Researcher: A threonine on one of the target's helices lies at the heart of this site, ringed by binder side chains. The target is a rhodanese-like domain-containing protein from Candidatus Trichorickettsia mobilis, and the binder is a nanobody, numbered sequentially along its chain.

Target: MTVRNLTSIEAYGLMQTTLGSMLIDVRTDKEWQENGVILNNKHNIILLLSWRILPDMVQNPSFVEEMSIKVNDYHTHLFFLCRSGVRSFEAANFITNHGYLNCYNIVDGFLGGEHGKGWKNNNLPWQVL

Starting nanobody: EVQLVESGGGLVQAGGSLRLSCVASGIDVEKSVIAWYRQPPGNERDWVATIFKDLLFYADSVKGRFTVSRDNAKNTLYLQMNSLEPEDTATYYCWDPFNNIWGQGTLVTVSS

How do they meet?

Modeller: All structures and binding effects here come from computation, not measurement. That threonine, target T17, hydrogen-bonds to binder T50 and touches binder A35, W47, W95 and P97. The nanobody's CDR2 loop covers target L14 and reaches target R4, while CDR3 extends to target I9.

Researcher: Does V33I with L55E leave the binder's affinity intact?

Modeller: No, predicted affinity drops. In the baseline, V33 in CDR1 rests on target G13 and L14, and L55 in CDR2 on target R4 and Y104. The variant has no reliable pose. Isoleucine may crowd the helix, or glutamate may suit a nonpolar contact poorly despite the nearby arginine, but the effects can't be separated.

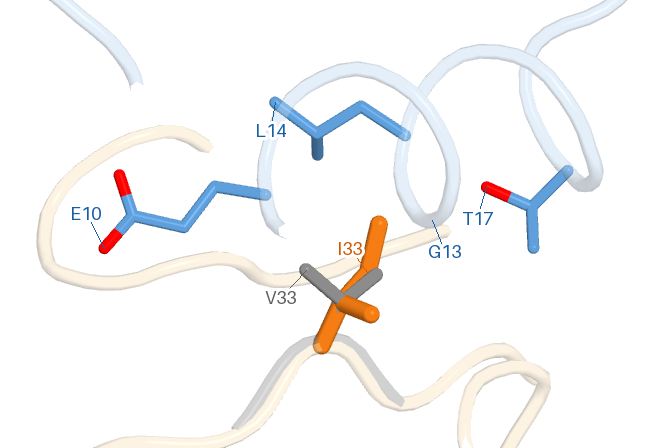
V33I is overlaid on the baseline pose near target E10, G13, L14 and T17, with the old side chain gray, the new one orange and target residues blue. Each close-up shows one of several predicted models, with close polar atoms joined by dashes; a bond that most other predictions lack is treated as absent in the text.

Researcher: Will T50Q with F57Y let the binder engage the target more strongly?

Modeller: No, less strongly, by prediction. Both lie in CDR2, where T50 hydrogen-bonds to target T17 and F57 lies against target L14, T18 and H77. The variant can't be placed with confidence. Glutamine may be too long to keep that bond, though tyrosine's added hydroxyl could also be responsible.

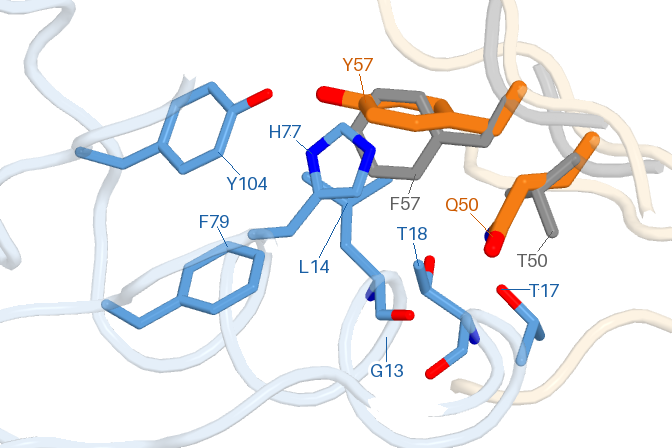
T50Q and F57Y are overlaid on the baseline pose near target L14, T17, T18 and H77.

Researcher: Does L55F disrupt the binder's association with the target?

Modeller: Yes, modelled association is disrupted, so the starting design remains the baseline. Leucine fits against target R4 and Y104, whereas phenylalanine yields no dependable pose. A rigid ring may fit there less easily than a branched chain.

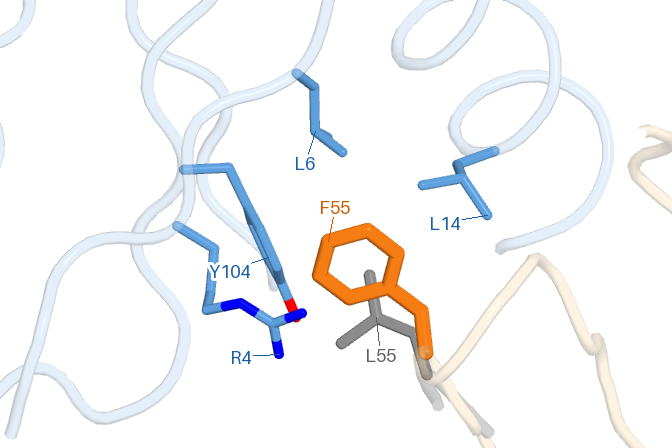
L55F is shown with target R4, L6, L14 and Y104.

Researcher: Is F52L positive, negative or null for affinity?

Modeller: Positive, most likely, and the predicted gain is large. F52 in CDR2 touches target L6, E10 and L14; leucine keeps E10 and L14, and binder K53 gains a salt bridge to target E10. The smaller side chain may let the loop settle so those charges meet. Binder W47 loses its hydrogen bond to the target's T17 backbone, and binder L55 and F57 leave target Y104 and T18, respectively. Even so, F52L joins the baseline.

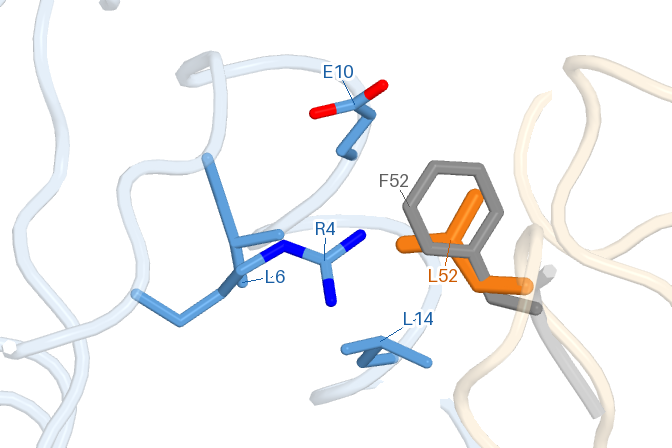
F52L is shown with target R4, L6, E10 and L14.

Researcher: Does affinity hold up with P97E?

Modeller: No, computed affinity drops steeply. P97 in CDR3 lies along the target helix at G13, Q16 and T17, and with glutamate no clear pose emerges. A compact ring probably suits that close approach better than a long, charged chain that must shed water.

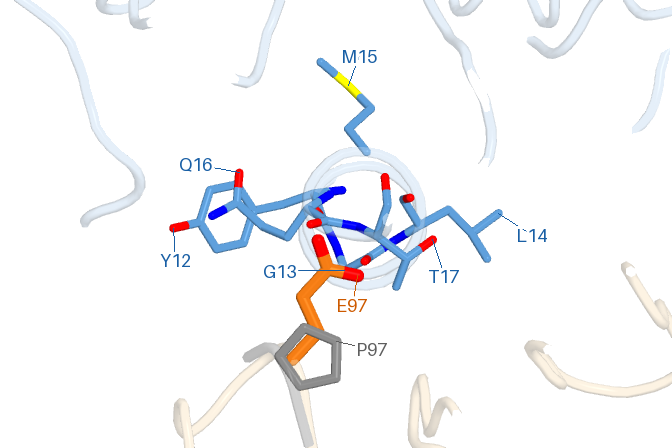
P97E is overlaid on the baseline pose beside target Y12 through T17.

Researcher: Will L55Y strengthen the binder's hold?

Modeller: No, the predicted hold is far weaker. Leucine leans on target R4, while tyrosine meets target L6 instead. Binder D54 loses its salt bridge to R4, and binder V33 loses touch with target L14. The bulky ring seems to displace its neighbours.

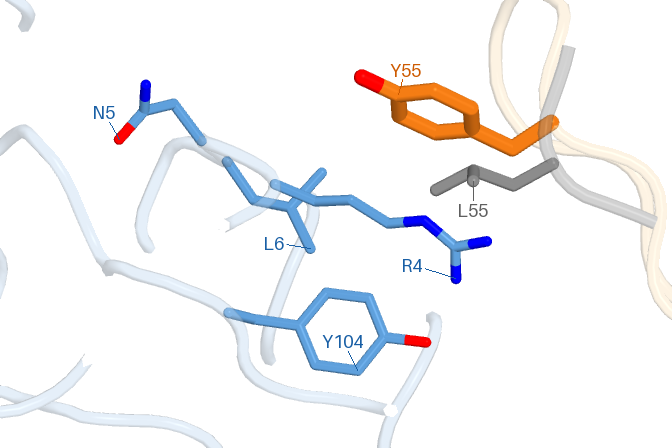
L55Y is shown with target R4, N5, L6 and Y104.

Researcher: Does P97G disrupt association?

Modeller: Yes, severely, in the prediction. Proline's fit against target G13, Q16 and T17 gives way to an uncertain pose. Glycine adds neither charge nor bulk, so this suggests that proline itself contributes, through its nonpolar surface or by stiffening the loop.

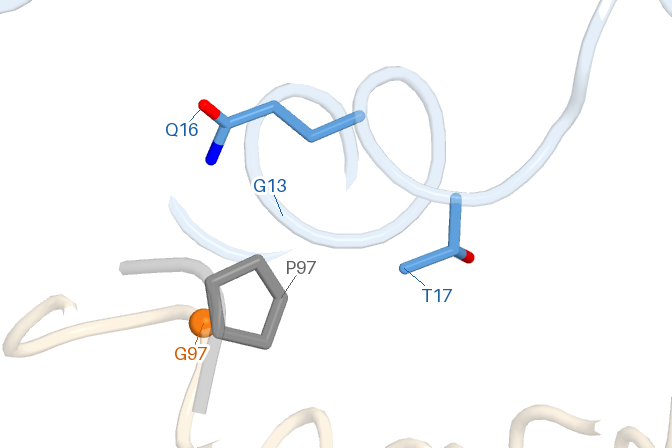
P97G is shown with target G13, Q16 and T17.

Researcher: Does I34L with F57L raise affinity, lower it or leave it alone?

Modeller: It most likely raises predicted affinity, and both changes enter the baseline. Binder position 34, in CDR1, has no lasting target contact with either side chain. Binder F57 touches target L14, L19 and H77, and leucine retains just H77. Meanwhile, binder L55 takes over from L52 against target L14. CDR2 may settle better without the ring, or L34 may adjust the nanobody's internal packing; neither change can be credited alone.

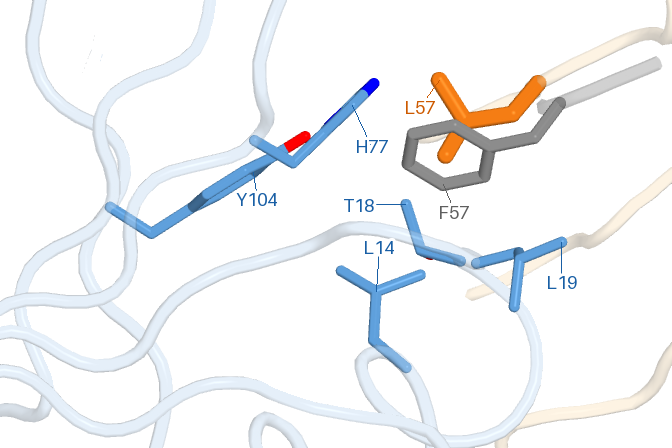
F57L is shown with target L14, T18, L19, H77 and Y104.

Researcher: Does A35N with P97T leave affinity intact?

Modeller: No, expected affinity falls sharply. A35 in CDR1 sits against target T17, and binder P97 spans target G13, Q16 and T17. The variant's placement is unresolved. Losing proline fits the earlier results at that position, but asparagine could also crowd the target threonine.

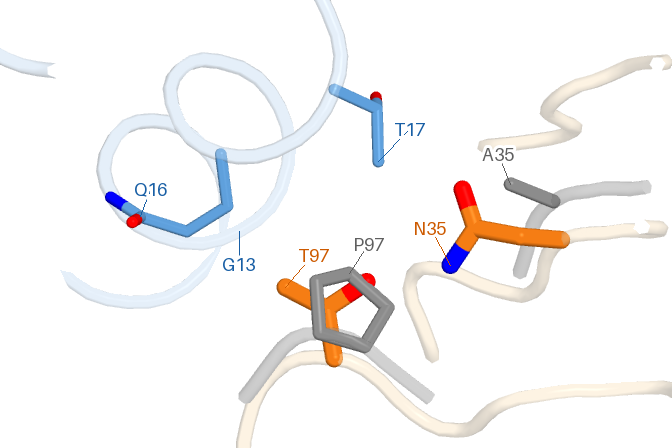
A35N and P97T are shown with target G13, Q16 and T17.

Researcher: Will L52N let the binder engage more strongly?

Modeller: No, far less strongly, as modelled. Leucine rests against target E10, and asparagine gives no trustworthy pose. The two are similar in size, so polarity is the likelier problem. Even a charged glutamate has a hydrocarbon stem that leucine can cover.

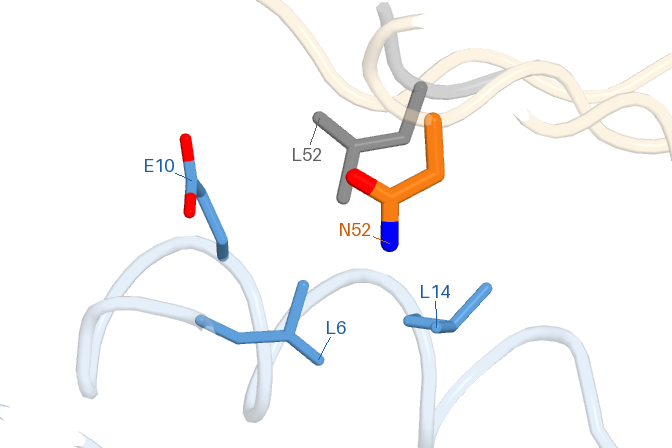
L52N is overlaid on the baseline pose near target L6, E10 and L14.

Researcher: Does D54N with F98H disrupt association?

Modeller: Yes, predicted association weakens. In CDR2, the salt bridge from D54 to target R4 becomes a hydrogen bond from neutral asparagine. In CDR3, F98 touches target I9, Y12 and L124, while histidine keeps only I9. The cost could come from the lost charge pairing, a more polar ring beside isoleucine, or both.

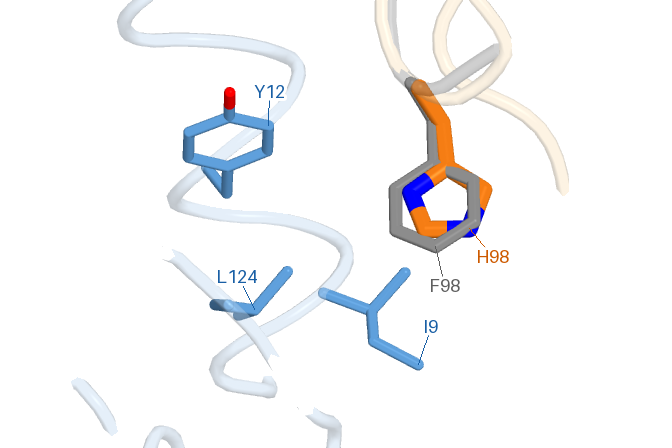
F98H is shown with target I9, Y12 and L124.

Researcher: Will F98V be positive, negative or null for affinity?

Modeller: Positive, most likely, by prediction, and it joins the baseline. Valine keeps target I9 and gives up target Y12 and L124, so the contacts don't explain the gain. Histidine sheds the same partners, which suggests that their loss alone isn't what sets the previous variant back.

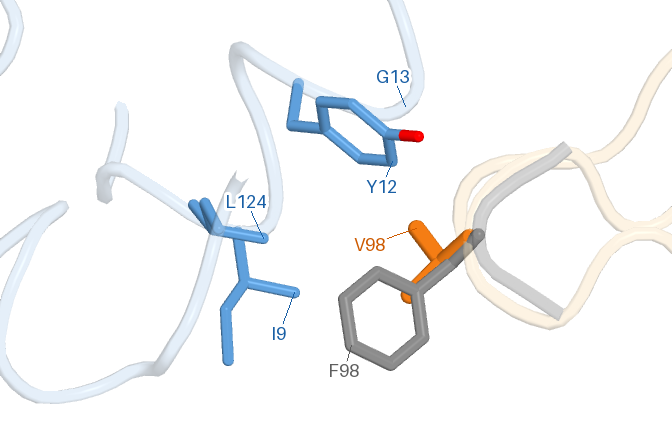
F98V is shown with target I9, Y12, G13 and L124.

Researcher: Is affinity preserved with V33R?

Modeller: No, modelled affinity drops a long way. Binder V33 now nestles against target E10 and G13, and arginine leaves the pose in doubt. It could in principle pair with the glutamate, but glycine lets the helix come very close, probably leaving no room for so long a chain.

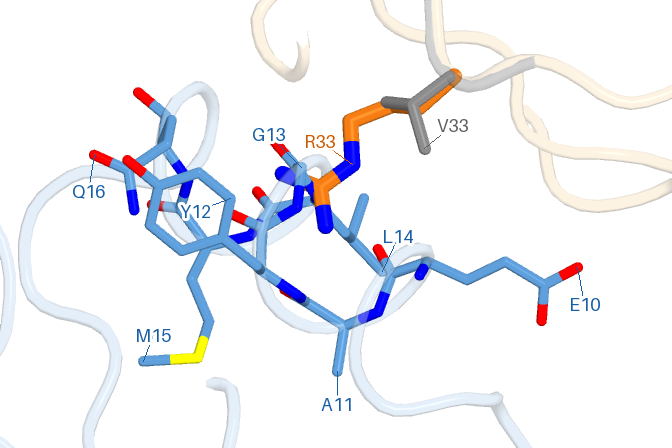
V33R is overlaid on the baseline pose beside target E10 through Q16.

Researcher: Will L55G make engagement stronger?

Modeller: No, it is predicted to be much weaker. Binder L55 now spans target R4 and L14, and with glycine no convincing pose is found. Removing the side chain presumably leaves a gap and loosens CDR2.

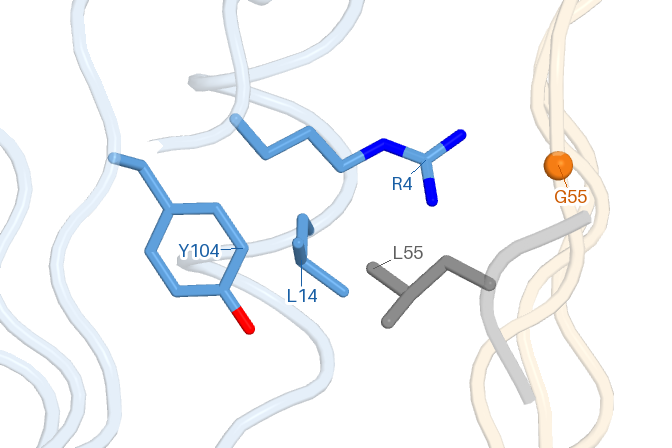
L55G is shown with target R4, L14 and Y104.

Researcher: Does A35S with L55F disrupt association?

Modeller: Yes, computed association suffers, and the baseline stands. Serine touches target T17 as alanine does, while phenylalanine keeps target R4 and L14 and adds Y104, so the contacts offer no clear cause. L55F is also unfavorable alone in the starting design, which makes it a suspect, but serine's polarity may contribute.

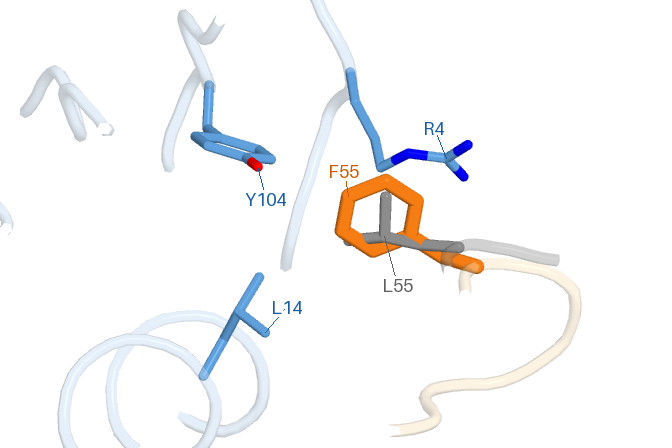
L55F is shown with target R4, L14 and Y104.

Researcher: Which design comes out best overall?

Modeller: The one carrying I34L, F52L, F57L and F98V. It is predicted to bind far better than the start, with a confidently modelled interface.

Its sequence is: EVQLVESGGGLVQAGGSLRLSCVASGIDVEKSVLAWYRQPPGNERDWVATILKDLLLYADSVKGRFTVSRDNAKNTLYLQMNSLEPEDTATYYCWDPVNNIWGQGTLVTVSS

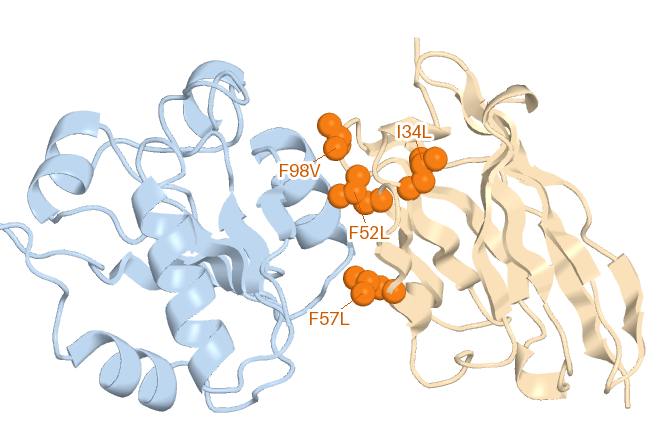
The whole final complex shows the target in pale blue and the binder in pale orange, with side chains that differ from the start as orange spheres.

Researcher: What does this target want from a binder?

Modeller: The predictions favor compact side chains along the helix bearing target G13 and T17: binder V33, A35 and especially P97, with T50 supplying a hydrogen bond. Binder W95 lies against target Q16 and T17 but is never varied, and A35 and T50 change only alongside other positions, so their individual needs are less certain.

In CDR2, they favor leucines at 52 and 55, flanking K53 and D54, whose charges complement target E10 and R4. Leucine at binder 57, against target H77, is supported jointly with L34. At binder 98, valine is preferred to phenylalanine beside target I9.

They argue against long, charged side chains at binder 33 and 97, glycine at 55 or 97, asparagine at 52, and aromatic rings at 52 or 55. Modest aliphatic side chains beside matched charges tend to fare best, even where a larger residue touches more of the target.